A tyrosine, followed by an arginine and flanked by glycines, marks one side of this site on deoxyuridine 5'-triphosphate nucleotidohydrolase. Beyond that loop lies a patch of isoleucines and prolines edged with charges.

Target: METATESERSPSPADAALPPPVKVRVKRLYPEARIPEPAHFGDSGVDLRSCIEDISLPPGQRAIIPTGLAFEIPVGYEIQIRPRSGLAAKKGLTCLNAPGTIDSGYRGEVKVILYNSSRENVLIRKGDRIAQAVLARVERIEWEETDALTESSRGTGGFGSTGV

Starting binder, two helices joined by a loop: NIPELERQLEELTRQMREVYKLAAANAGNEDIQAELDRKMEPFLRDEEALTRQIARAEREEEVAMRLDEARQ

Predicted starting complex, target first:
């Protein structure tokens, strides 16, 4: 049997190239709530888990699933709630309002709106991973109205540009 | 006053969760969903208000602590 595993190795050079993590304070509203596990190298987000009794979600229906967590997101950031690709591909579950936005000032329970696009009932168990949360920097917009836009290499060819 | 606001938000959260449970158990029943939506409306309004009050109180506490630090 192998005597050494990947767990004994130091972080890779690619891990050292990542920007430092941003601290987000989290409160468990219920003892059974699960704080998301840290993201793996290269992952854009962390998994959120259901913190409500098991439910069976019929085809074409939606449900709001509490996570038992509340966040204190630093100003200048938001948390986006996104579908898990595995749930979408295998069970047809997606987040109805993707990407859902959690503003830095929101202190309520984080909730996920799941939608069943399949033709079968889908069981969502307490503790199941139901969505991913992605922390993102948010820029403030200061509008400057103009009558003319500068030219660009793309021009006005948003769709079906013929190139050259 | 933050502990009192937080206690109010926790109680509201429990009430909203009961509505979410009923909504999930009755997915596809349009009349029940409409009634639960109406019941949820005041809860959502109160949640928004409480979260804004807590955030404001947290900022005020932070400012007060920085002013105390500057006086020392």
């Amino acid at each position: 049997m192998e005597t050494a595993t990947e767990s004994e190795r130091s972080p890779s050079p690619a891990d050292a190239a990542l920007p430092p993590p941003v601290k987000v304070r989290v409160k468990r509203l219920y003892p059974e709530a699960r704080i998301p596990e840290p993201a793996h190298f290269g992952d854009s987000g962390v998994d959120l888990r259901s913190c409500i009794e098991d439910i069976s979600l019929p085809p074409g229906q939606r449900a709001i699933i509490p996570t038992g967590l509340a966040f204190e997101i630093p100003v200048g950031y938001e948390i986006q709630i996104r579908p898990r690709s595995g749930l979408a591909a295998k069970k047809g579950l997606t987040c109805l309002n993707a990407p859902g936005t959690i503003d830095s000032g929101y202190r309520g329970e984080v909730k996920v709106i799941l939608y069943n696009s399949s033709r079968e009932n889908v069981l969502i168990r307490k503790g199941d991973r139901i969505a991913q949360a992605v922390l993102a920097r948010v820029e403030r917009i200061e509008w400057e109205e103009t009558d003319a836009l500068t030219e660009s290499s793309r021009g006005t060819g948003g769709f079906g540009s013929t190139g050259v | 006053n933050i502990p009192e606001l937080e206690r109010q938000l926790e109680e509201l959260t429990r009430q909203m969760r009961e509505v979410y449970k009923l909504a999930a158990a009755n997915a596809g029943n349009e009349d029940i969903q409409a009634e639960l939506d109406r019941k949820m409306e005041p809860f959502l309004r109160d949640e928004e208000a409480l979260t804004r009050q807590i955030a404001r109180a947290e900022r005020e506490e932070e400012v007060a602590m920085r002013l105390d630090e500057a006086r020392q």

All structures and binding changes here come from computation, and no measurement has confirmed them. Mutations are always in the binder, and each trial is compared with the working design, the best so far.

## Trial 1

Problem: What does Y20W+E58I, one mutation in each helix, do?

Solution: It is predicted to diminish binding. Tyr20 lay against the target's Ile64 and Lys111, while Glu58 paired with target Arg107. The variant cannot be placed reliably, and either the larger ring or the lost charge could be responsible.

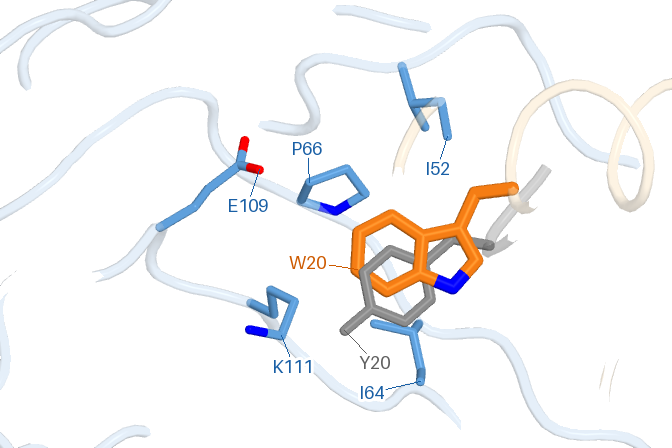
Y20W near target Ile64 and Lys111, with the old side chain gray, the new one orange and target residues blue. Each close-up shows one of several predicted models, with close polar atoms joined by dashes; a bond that most other predictions lack is treated as absent in the text.

## Trial 2

Problem: How does R17E+I32G+E35S+E58H fare?

Solution: It scores below the working design, and its placement is uncertain. Arg17 in helix 1 formed a salt bridge with target Glu109, which a glutamate would probably repel. Glycine may also loosen helix 2, but the four effects are inseparable.

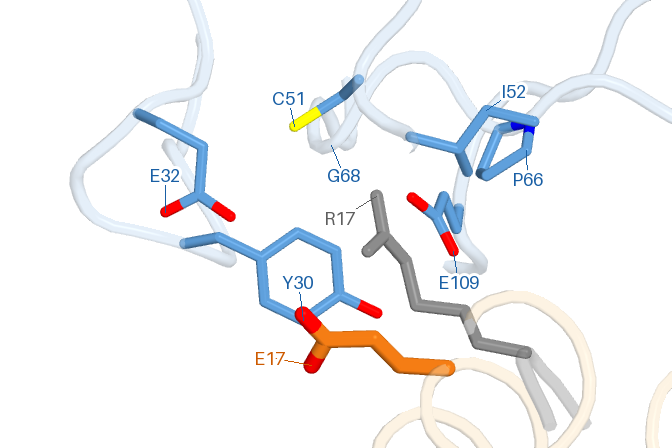
R17E beside target Tyr30, Cys51 and Glu109.

## Trial 3

Problem: What about R17Q alone?

Solution: Predicted binding falls, and no dependable complex emerges. Besides its salt bridge, Arg17 rests on target Tyr30 and Pro66 and hydrogen-bonds to the backbone of target Cys51. Shorter, neutral glutamine presumably cannot do all three jobs.

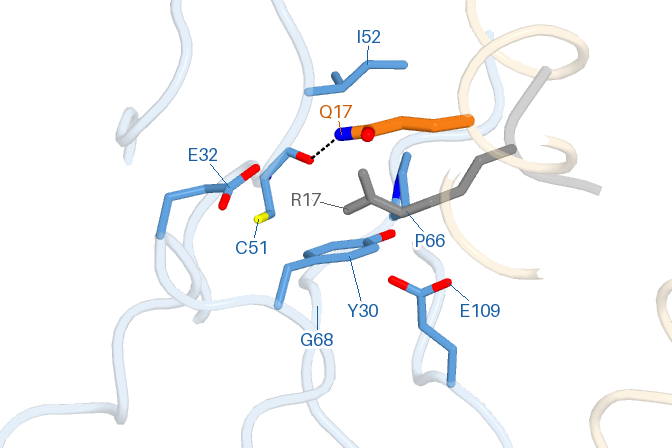
R17Q with target Tyr30, Cys51, Pro66 and Glu109.

## Trial 4

Problem: What follows from T51S, which removes a methyl group in helix 2?

Solution: It is predicted to boost binding greatly and joins the working design. Thr51 only leaned on target Tyr106. Ser51 also meets target Arg107 and hydrogen-bonds to the backbone there and at Gly108. Binder Glu47 and Ala55 gain contacts too, suggesting that the helix now sits closer.

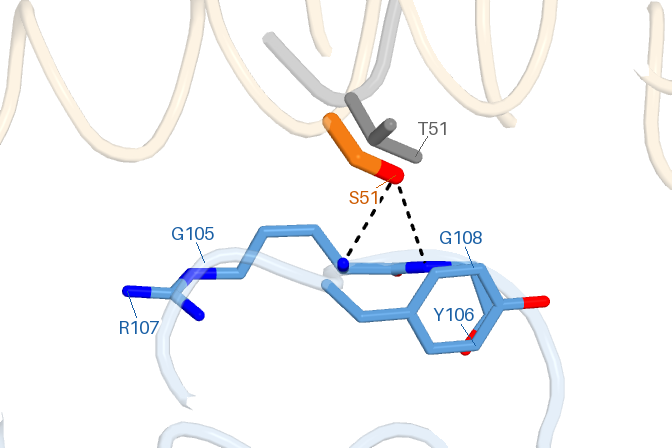
T51S against the target loop from Gly105 to Gly108.

## Trial 5

Problem: How does E30D+S51N, in helix 2, compare?

Solution: It scores below the working design. Asn51 keeps the hydrogen bond to target Arg107 but loses the one to Gly108, perhaps because it needs more room. Asp30 gives up only a faint touch on target Gln61.

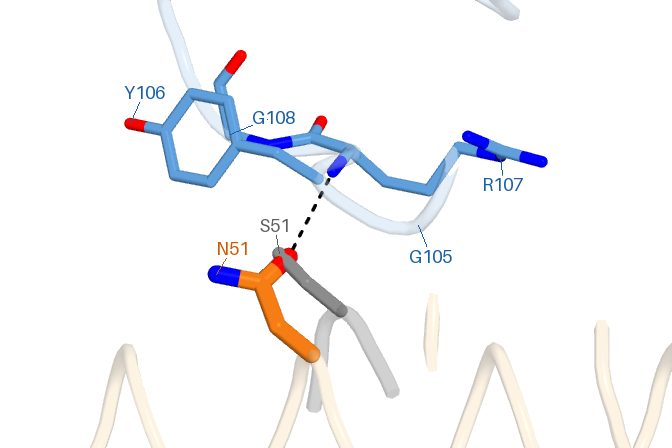
S51N beside target Tyr106, Arg107 and Gly108.

## Trial 6

Problem: And S51Q by itself?

Solution: This is predicted to diminish binding. Gln51 merely grazes the target loop and makes neither backbone hydrogen bond, while binder Glu47 stops packing against target Tyr106. A polar group apparently needs the right reach as well.

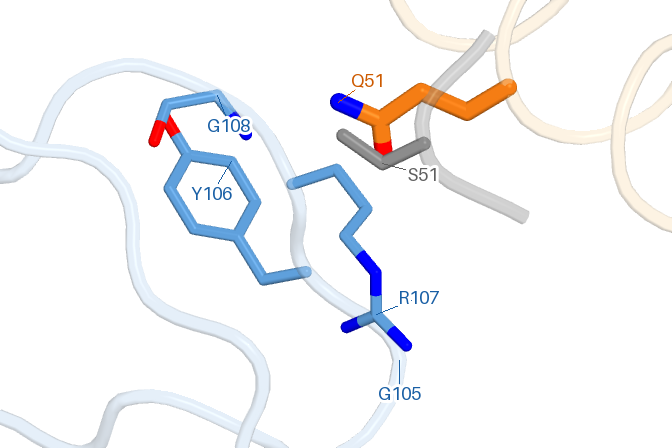
S51Q facing target Gly105 through Gly108.

## Trial 7

Problem: What happens when T13A+A55V shrinks one side chain and enlarges another?

Solution: The pair scores above the working design and is kept. In helix 2, Val55 adds target Arg107 to alanine's contact with Gly105. In helix 1, Ala13 only brushes target Glu109, where threonine packed, and Ser51 loses its bond to target Gly108. Valine's extra packing may outweigh these losses, though neither mutation is tried alone.

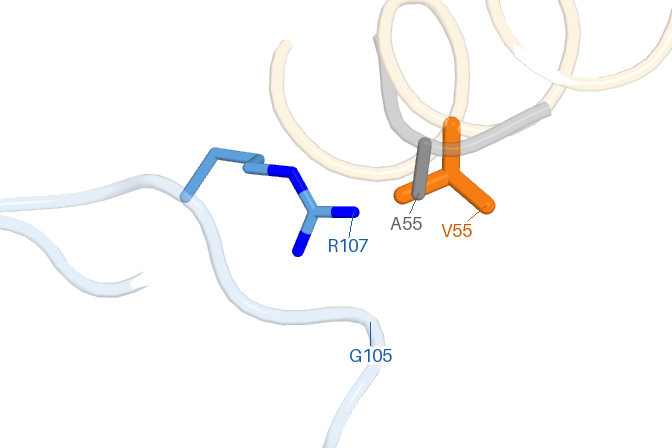
A55V next to target Gly105 and Arg107.

## Trial 8

Problem: What is the effect of K21Y+A24V+I54Q+E58D, spread over both helices?

Solution: Modelled binding weakens. All four positions keep their neighbours, but Tyr21 cannot form the salt bridge that lysine made with target Glu53. That is one plausible cause, and binder Leu9 also leaves target Gly108.

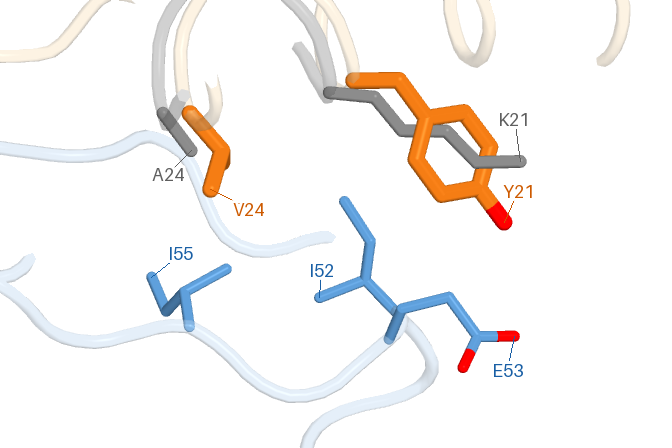
K21Y and A24V near target Ile52, Glu53 and Ile55.

## Trial 9

Problem: Where does K21E+S51I score?

Solution: It scores far below the working design. Ile51 lies on target Tyr106 and Arg107 but has no hydroxyl to bond with their backbone. Glu21 loses the pairing with target Glu53, and binder Arg17 trades target Glu109 for Glu32. The new contacts apparently do not repay these losses.

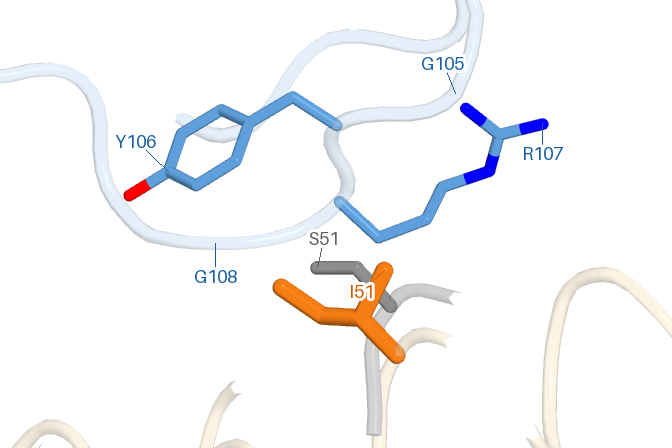
S51I against target Tyr106 and Arg107.

## Trial 10

Problem: What does removing a ring from helix 1 with Y20A do?

Solution: It is predicted to diminish binding. Tyrosine covered target Ile64 and Lys111, whereas alanine scarcely reaches Ile52 and Ile64. Despite polar contacts gained elsewhere, this nonpolar patch seems to need filling.

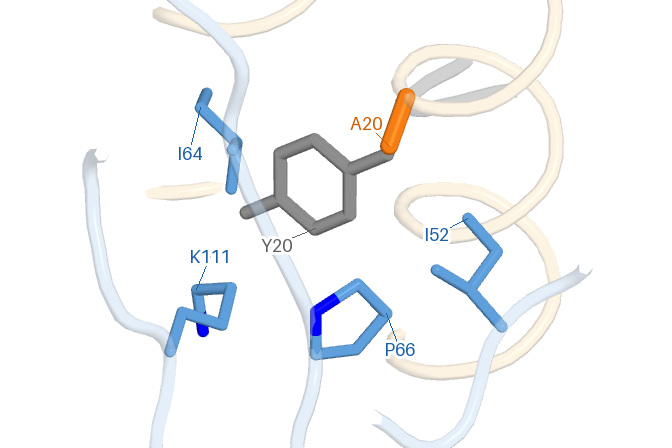
Y20A facing target Ile52, Ile64 and Lys111.

## Trial 11

Problem: How does M16Q+A27E+S51D+E58S turn out?

Solution: Predicted binding drops sharply, with no trustworthy arrangement of the two chains. Asp51 cannot donate serine's hydrogen bond, Glu27 puts charge where alanine met target Pro58, and Ser58 cannot form a salt bridge with target Arg107. The blame cannot be divided.

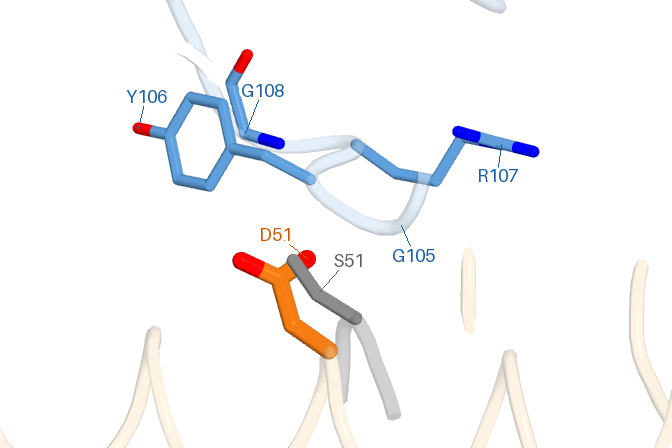
S51D by target Tyr106, Arg107 and Gly108.

## Trial 12

Problem: What comes of shortening an acid in helix 1 with E10D?

Solution: It scores about level with the working design, which stays unchanged. Both acids form a salt bridge with target Lys27, so length seems to matter little here.

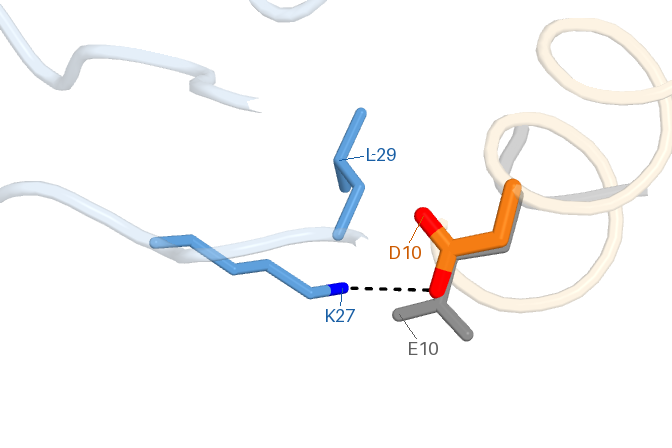
E10D near target Lys27 and Leu29.

## Trial 13

Problem: What do the two glutamates of Y20E+V55E bring?

Solution: They are predicted to diminish binding greatly, leaving the binder's position in doubt. Tyr20 packed against target Ile64 and Val55 against target Gly105. Burying charge in either place is probably costly, even with basic residues nearby.

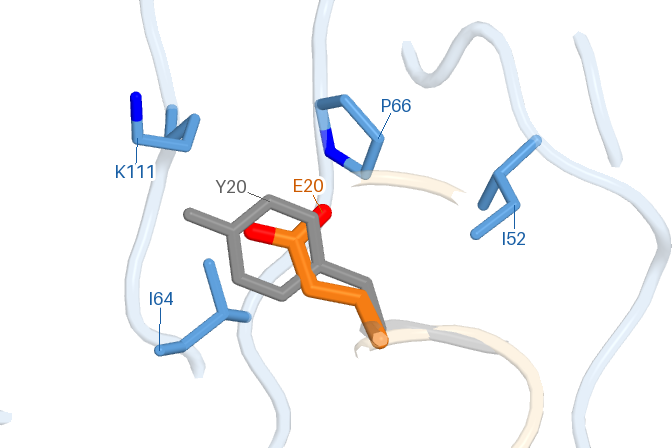
Y20E, laid onto the earlier design's pose, with target Ile52, Ile64, Pro66 and Lys111.

## Trial 14

Problem: How does E47P, within helix 2, fare?

Solution: It scores far below the working design and yields no credible complex. Glu47 hydrogen-bonded to target Tyr106 and formed a salt bridge with target Lys111. Proline can do neither and may also kink the helix.

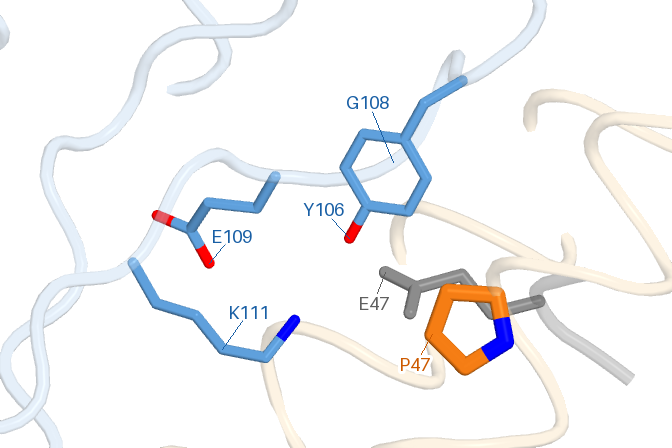
E47P beside target Tyr106 and Lys111.

## Trial 15

Problem: What does A13T+A27F+Q33L+E48A achieve?

Solution: It is predicted to boost binding, and all four mutations carry forward. In the binder's loop, Ala27 reached only target Pro58 and Gln61; Phe27 adds Ile55, Leu57 and Ala63. The restored Thr13 packs against target Glu109 again, while Leu33 and Ala48 make little or no contact. The ring's nonpolar coverage is a likely contributor, though it is not isolated.

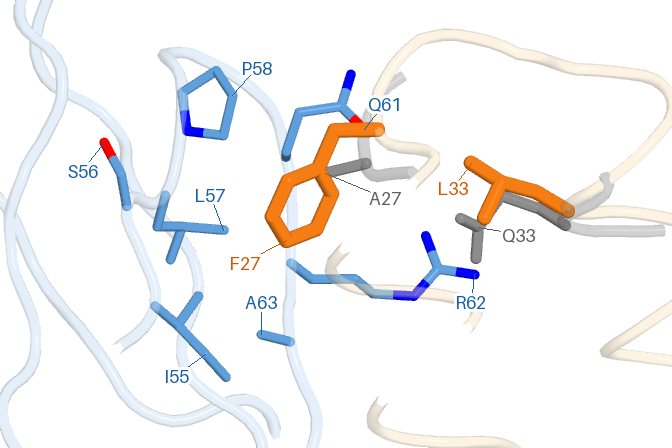
A27F and Q33L near target Ile55, Leu57, Pro58 and Gln61.

## Trial 16

Problem: What happens with the neighbouring mutations Y20H+K21M?

Solution: The variant scores far below the working design. His20 keeps target Ile64 and Lys111 but loses Pro66, and Met21 touches target Glu53 without a salt bridge. A more polar ring and a missing charge may both hurt.

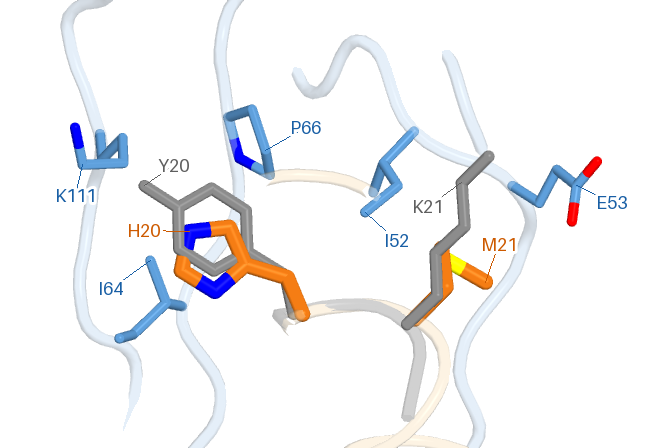
Y20H and K21M with target Glu53, Ile64, Pro66 and Lys111.

## Trial 17

Problem: And Y20I+K21R at the same positions?

Solution: This pair is predicted to boost binding and is kept. Ile20 gives up target Lys111 and nestles against Ile52, Ile64 and Pro66, so an aromatic ring appears unnecessary. Arg21 preserves the salt bridge to target Glu53, and binder Asp37 regains one with target Arg62. No trial separates the two mutations.

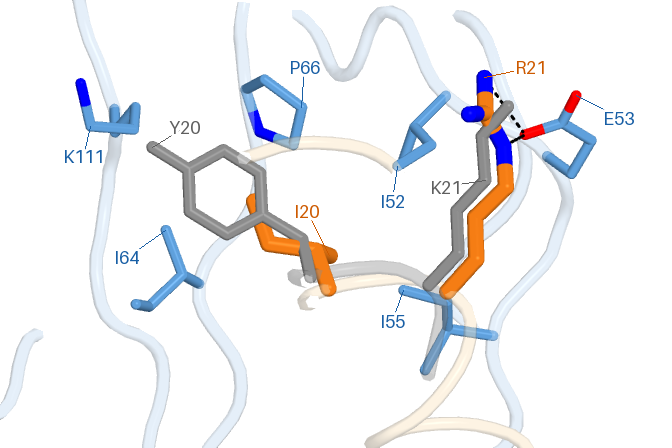
Y20I and K21R among target Ile52, Glu53, Ile64 and Pro66.

## What the target wants

The best design overall carries Y20I+K21R+A27F+Q33L+E48A+T51S+A55V. It scores far above the start, and its interface is modelled with confidence.

Final binder: NIPELERQLEELTRQMREVIRLAAANFGNEDILAELDRKMEPFLRDEAALSRQIVRAEREEEVAMRLDEARQ

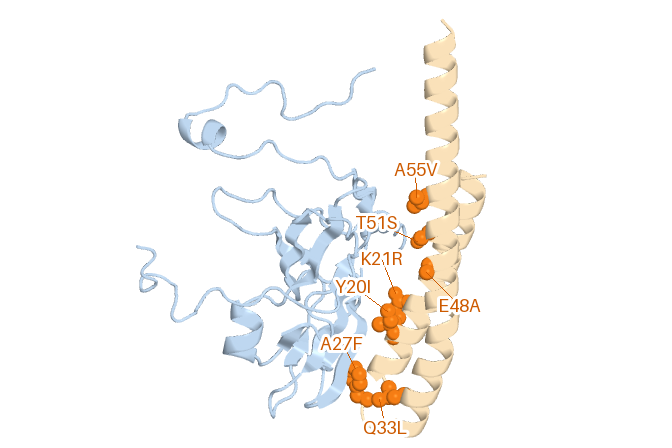
The final complex, with the target pale blue, the binder pale orange and side chains that differ from the start as orange spheres.

Against the target's Tyr106 loop, the predictions favor a small hydrogen-bond donor at binder position 51: serine outscores both threonine and glutamine in single mutations. Around it, they favor Glu47 for target Tyr106 and Lys111 and, less certainly, Val55 and Glu58 for target Arg107.

Across the rest of the site, they favor binder Arg17 for target Glu109 and the Cys51 backbone, and a substantial hydrophobic side chain at position 20. Combined mutations also support a positive charge at 21, facing target Glu53, and phenylalanine at 27, over target Leu57 and Pro58.

The predictions argue against replacing Arg17, trimming position 20 to alanine, enlarging Ser51 or putting proline at 47. Acids at binder positions 20, 21, 27, 51 and 55 also look best avoided, although each is seen only alongside other mutations.